The target was the ribosomal silencing factor RsfS from Actinomycetes.

Target sequence: MTATTESIDLVRAAALAADQKKAENVVAFDVSESLAITDVFMVASAPNERQVSAVVDAVEEALIERFDRRPLRREGKGEGRWVLLDFGDAVIHVLHDEDREFYALERLWGDCPAIDVQLPAPGRPDAAGPADDDAARAV

Starting minibinder sequence: DESSKVYEFDIMGKKVVVTESELRPFLKMLGIKSVEQFMENMNDKLAEKFLELVERHVPRLSR

All structures and outcomes here came from computed predictions of the interface, not from binding measurements.

In round 1, the binder substitutions G31S and K33H scored below the starting design, which remained the current lead. The backbone of loop residue G31 had hydrogen-bonded to target R73. Serine instead contacted target F41 and V91 and hydrogen-bonded to H93, while histidine preserved the packing of position 33 against R73. The new contacts may not have compensated for the lost backbone bond.

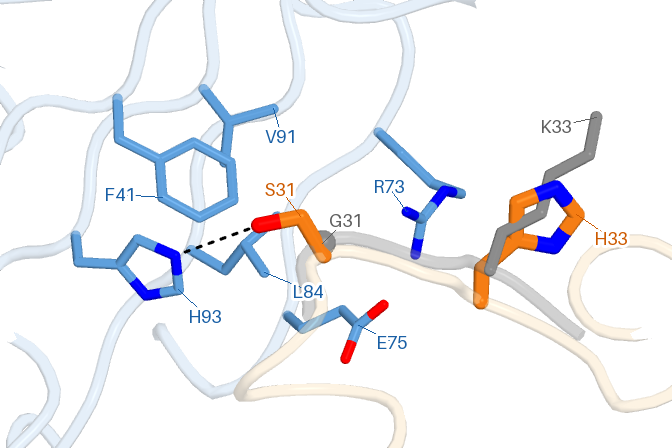
G31S and K33H near target F41, R73, V91 and H93, with old side chains in gray, new ones in orange and target residues in blue. These views use one predicted model apiece and draw its polar contacts as dashes; the description keeps to bonds found in a majority of the models.

Round 2 combined L46N and E52V in binder helix 3 and was predicted to be harmful. Asparagine traded packing against target L35 for a hydrogen bond to the S34 backbone. Valine lost the contact of position 52 with target L108, as did the neighboring binder L53. Reduced nonpolar packing at both target leucines was a plausible cause.

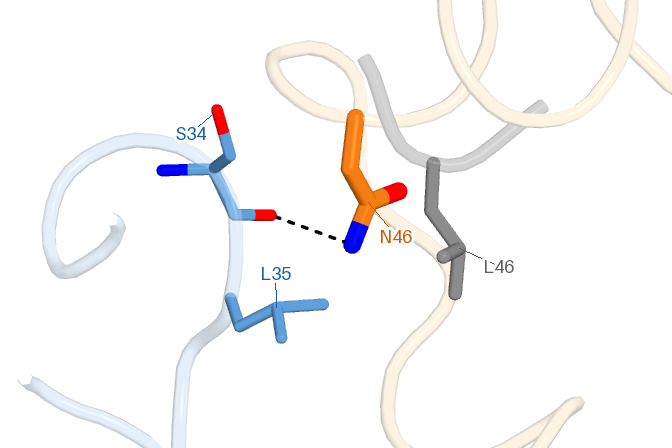
L46N beside target S34 and L35.

With L30Q and L46M in round 3, predicted affinity was lower. Glutamine in helix 1 still lay against target W109, but placed a polar amide by the aromatic ring. Methionine left target L35 and only grazed L108, and binder K45 lost its salt bridge to target E33. Either substitution could have been responsible.

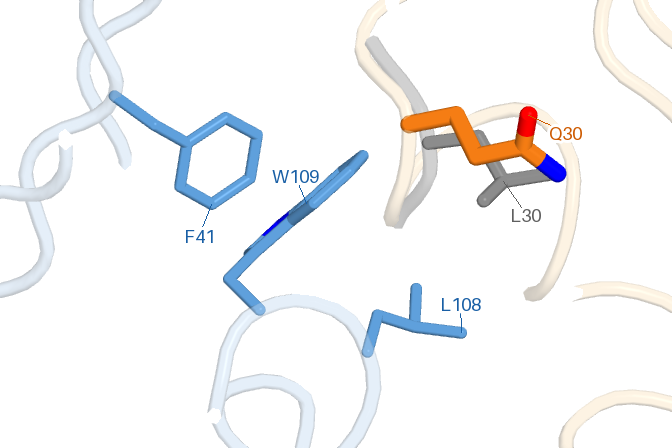
L30Q with target F41, L108 and W109.

K28W and G31F, in round 4, gave a far poorer predicted binder. K28 in helix 1 had rested against target E75, W82 and L84 and hydrogen-bonded to the W82 backbone, while G31 had bonded to target R73. The variant could not be placed reliably, so crowding by the two aromatic rings was only a possible explanation.

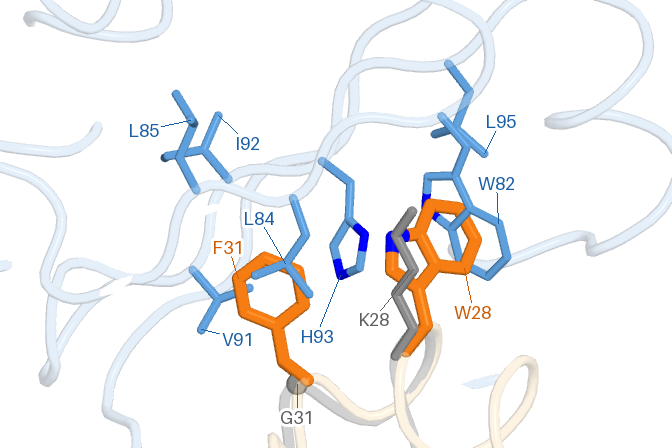
K28W and G31F superimposed on the lead's pose, near target W82, L84, V91 and H93.

Round 5 introduced K49V and R56F into helix 3, and the pair was predicted to destabilize the complex. Valine kept the packing against target L108 and W109, but lost the lysine's salt bridge to D111 and hydrogen bond to the L108 backbone. Phenylalanine lay against target R107, removing a like-charge pairing but also a bond to the target Y103 backbone. New polar contacts from binder E52 and H57 apparently did not offset these losses.

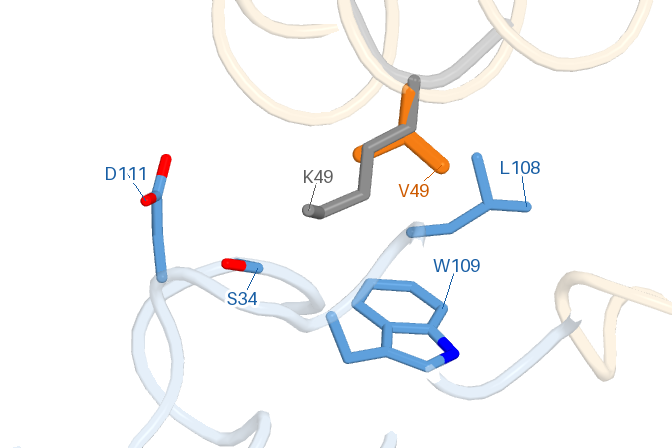
K49V among target L108, W109 and D111.

In round 6, N43F with R56N scored far below the current lead. Loop residue N43 had only brushed target S34, whereas R56 had reached the backbone of target Y103. The shorter asparagine might not have spanned that distance, but no dependable model of the complex was available to show this.

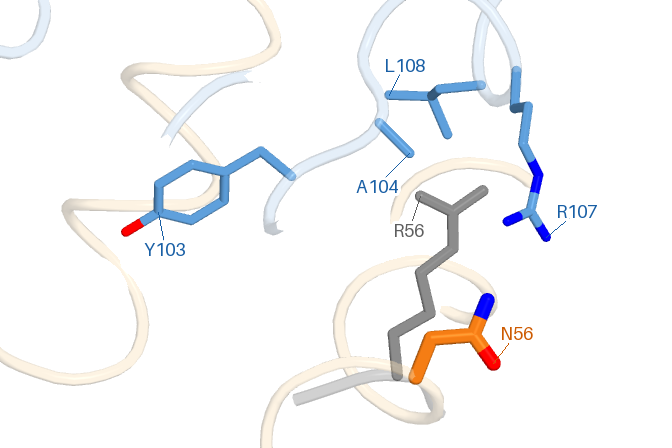
R56N overlaid on the lead's pose, with target Y103, R107 and L108.

Round 7 paired K49R with R56F and lowered predicted affinity. Arginine retained the lysine's interactions, including the salt bridge to target D111, and added a hydrogen bond to target S34. F56 again lacked the bond to target Y103, and binder E52 lost contact with target L108. Together with round 5, this cast suspicion on R56F, although it was never tested alone.

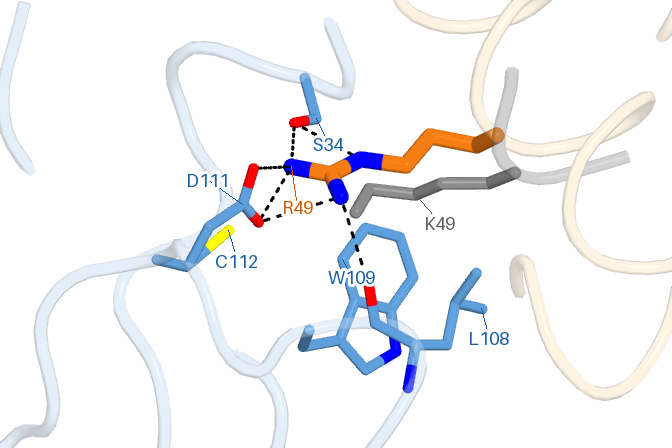
K49R with target S34, L108, W109 and D111.

L46M and K49T were predicted to be very harmful in round 8. Methionine made only marginal contact with target L35. Threonine still met target L108 but lost the bond to its backbone and the contacts with W109 and D111. Binder K45 also disengaged from target E33 and S34, suggesting that this whole end of helix 3 had loosened.

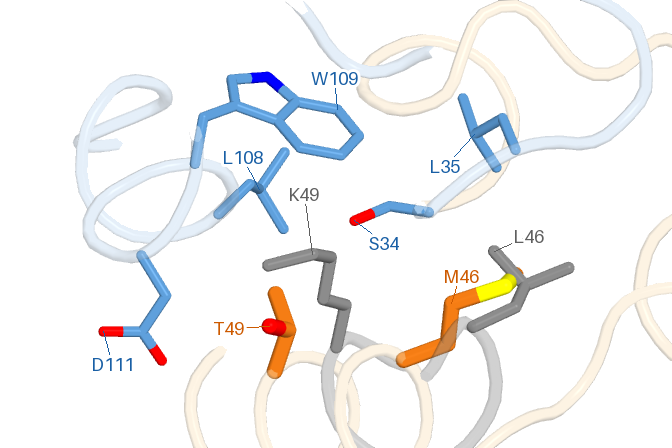
K49T and L46M near target L35, L108, W109 and D111.

In round 9, S21K and H57F were predicted to be helpful, and both were carried into the new lead. Position 21 in helix 1 had no persistent target contact before or after. At position 57 in helix 3, phenylalanine sat against target F102 and Y103, as histidine had. A less polar ring probably suited this aromatic patch, although a contribution from S21K could not be excluded.

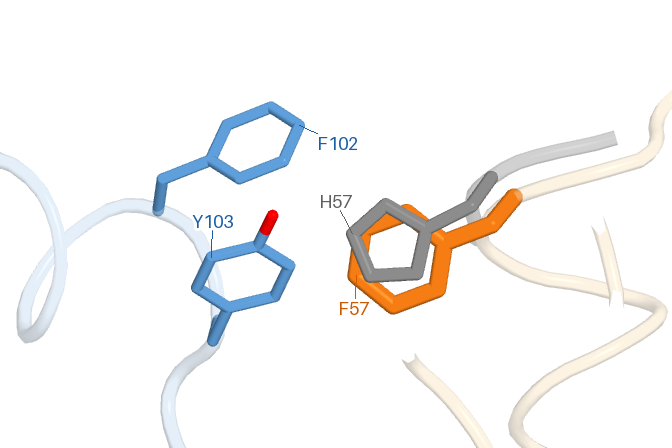
H57F beside target F102 and Y103.

Round 10 tested K28W and L53Y, which scored far below the current lead. Tryptophan contacted target E75, G76 and L84 but lost both the packing and the backbone hydrogen bond at W82. Tyrosine stayed against target L108, while binder contacts with target L35, I37 and W109 were disturbed elsewhere. Both designs containing K28W fared very badly, consistent with a preference for a slender, flexible hydrogen-bond donor there.

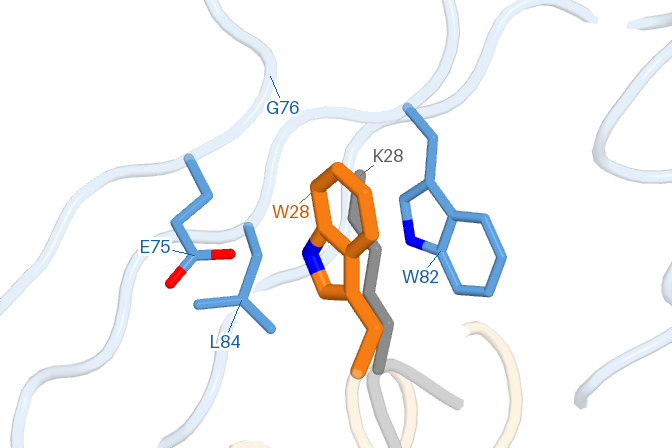
K28W with target E75, G76, W82 and L84.

I32L and E52Q, in round 11, produced a better predicted binder that became the current lead. Leucine in the loop contacted target L35, as isoleucine had, perhaps fitting better with its branch farther from the backbone. Glutamine packed against target L108, whereas glutamate in the preceding lead had only skimmed R107 and L108. The two effects were not separated.

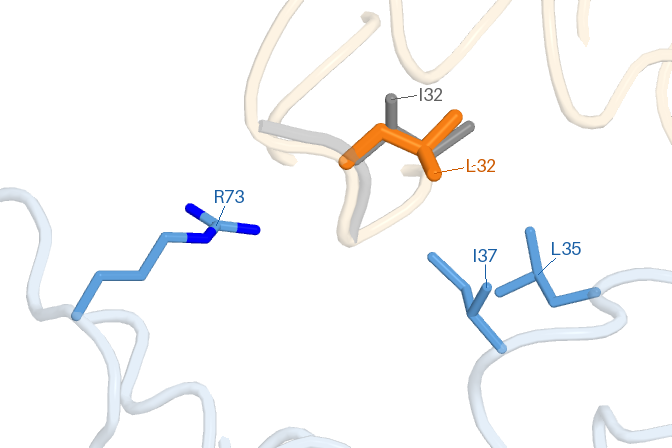
I32L near target L35, I37 and R73.

In round 12, V6E and P25M were predicted to be harmless but brought no gain, and the lead was kept. Position 6 in strand 1 made no lasting target contact with either side chain. Methionine in helix 1 settled against target W82 and Y103, which proline had touched only lightly. The contacts did not explain why this added packing went unrewarded.

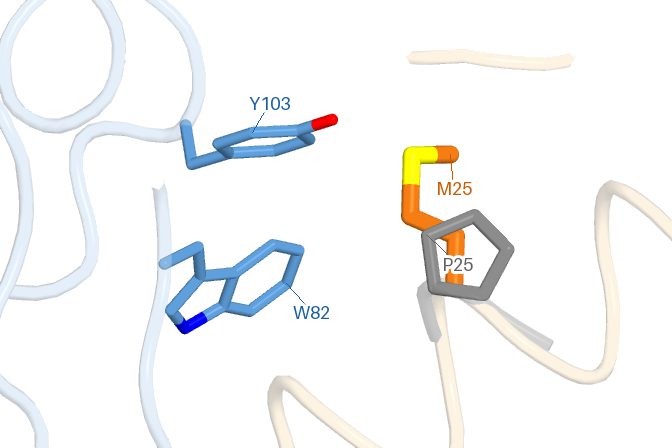
P25M beside target W82 and Y103.

Predicted affinity was much lower with K49V and R56I in round 13. Valine retained only packing against target L108, losing the bond to its backbone and the contacts with W109 and D111. Isoleucine kept none of the arginine's interactions with target Y103 and R107. Short, branched side chains seemed unable to replace the reach and polar tips of the two basic residues.

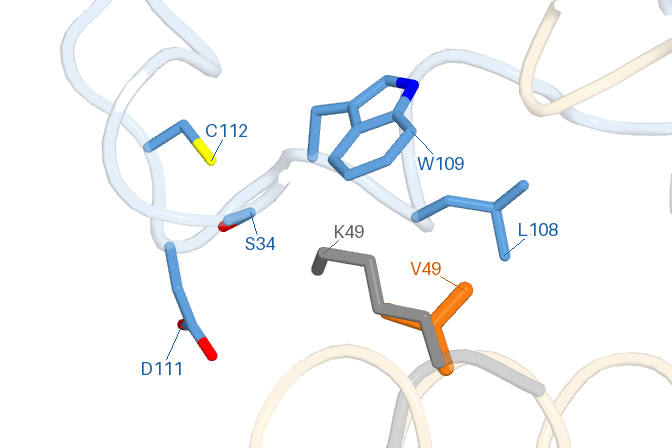
K49V near target S34, L108, W109 and D111.

Round 14, with K33A and Q52E, scored about level with the current lead and was not adopted. Alanine still contacted target R73, and glutamate packed against target L108, so neither the lysine nor the glutamine appeared essential. This reversal at position 52 hinted that I32L had mattered more in round 11, unless K33A masked a loss.

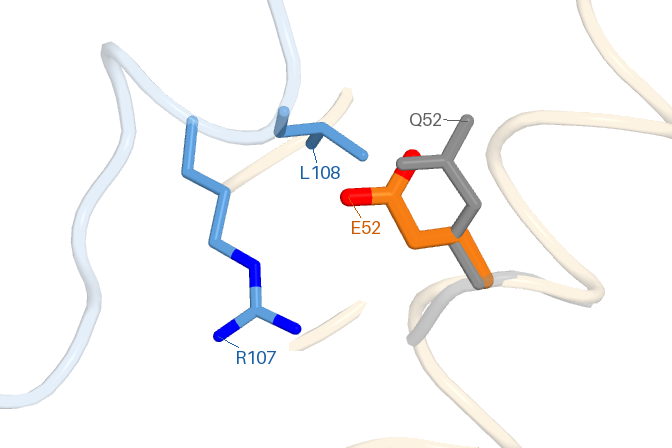
Q52E with target R107 and L108.

In round 15, L46I and K49F were predicted to destabilize the complex strongly. Isoleucine scarcely reached target S34 and L35. Phenylalanine lay against target R107 and L108, without the lysine's salt bridge, backbone bond or W109 contact. Binder L32 also shifted from target L35 to I37. Hydrophobic character alone was apparently not enough for this pair of positions.

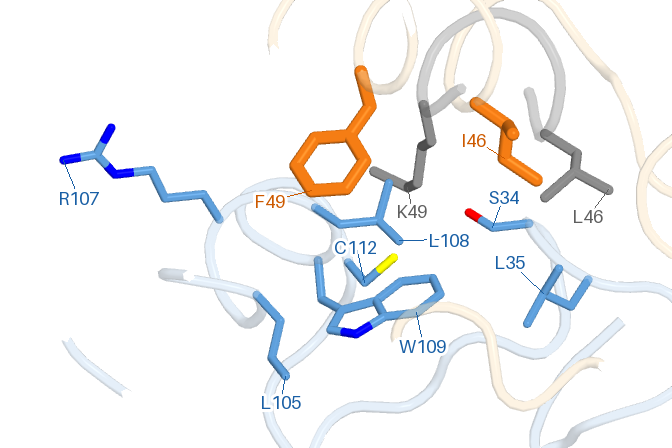
K49F and L46I among target S34, L35, R107, L108 and W109.

P25M and V35A left predicted affinity essentially unchanged in round 16, and neither was retained. Methionine again packed against target W82 and Y103, while binder position 35, in helix 2, had no consistent target contact in either form. As in round 12, extra bulk at position 25 appeared tolerated but unnecessary.

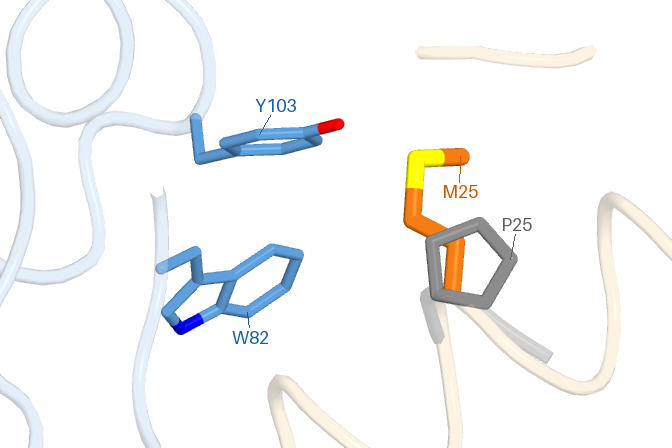
P25M with the rings of target W82 and Y103.

Round 17 combined L32H and L46P and yielded a much poorer predicted binder. Both leucines had packed against target L35. Histidine would make that contact more polar, and proline, which lacks a backbone amide hydrogen, could distort helix 3. These remained conjectures because the variant's placement on the target was uncertain.

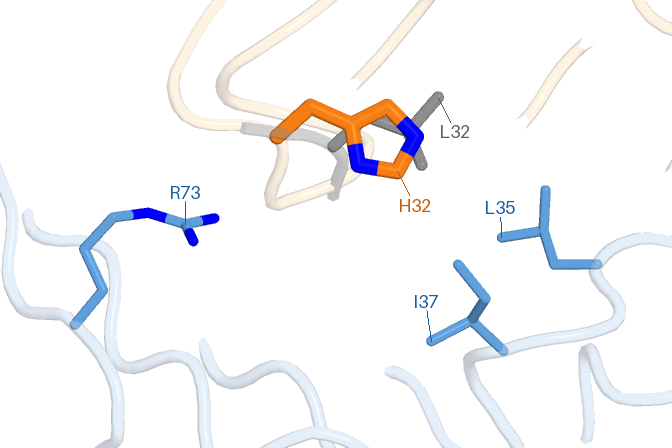
L32H near target L35, I37 and R73.

The best design overall was the lead from round 11. It carried S21K, I32L, E52Q and H57F, scored far above the starting design and had a confidently predicted interface.

Final sequence: DESSKVYEFDIMGKKVVVTEKELRPFLKMLGLKSVEQFMENMNDKLAEKFLQLVERFVPRLSR

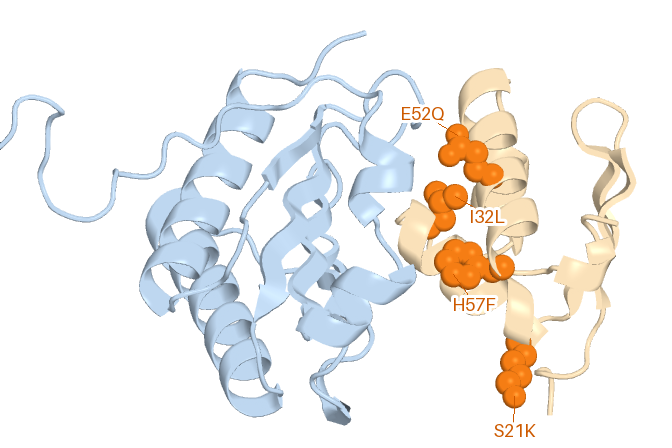
The final complex, with the target in pale blue, the binder in pale orange and side chains that differ from the start as orange spheres.

The predictions favored a binder that covered the exposed nonpolar residues of RsfS, although paired substitutions left each individual preference an inference. Leucines at binder positions 32 and 46 suited target L35, and phenylalanine at 57 suited target F102 and Y103. Binder M29, which was never varied, lay against target W82, Y103, L105 and L108, while binder L30 and L53 covered target W109 and L108, respectively. Around this patch, the predictions favored long, flexible hydrogen-bond donors: binder K28, K49 and R56 reached the backbones of target W82, L108 and Y103, respectively, and K49 also paired with target D111. Glycine at binder position 31 supplied a backbone bond to target R73.

Binder positions 6, 25, 33, 35 and 52 tolerated some change. The predictions argued against tryptophan at 28, a side chain at 31, polar replacements at 30 or 32, any tested replacement of L46, and shorter or aromatic residues at 49 and 56. Designs that gave up a hydrogen bond to the target backbone scored lower even when they gained new packing.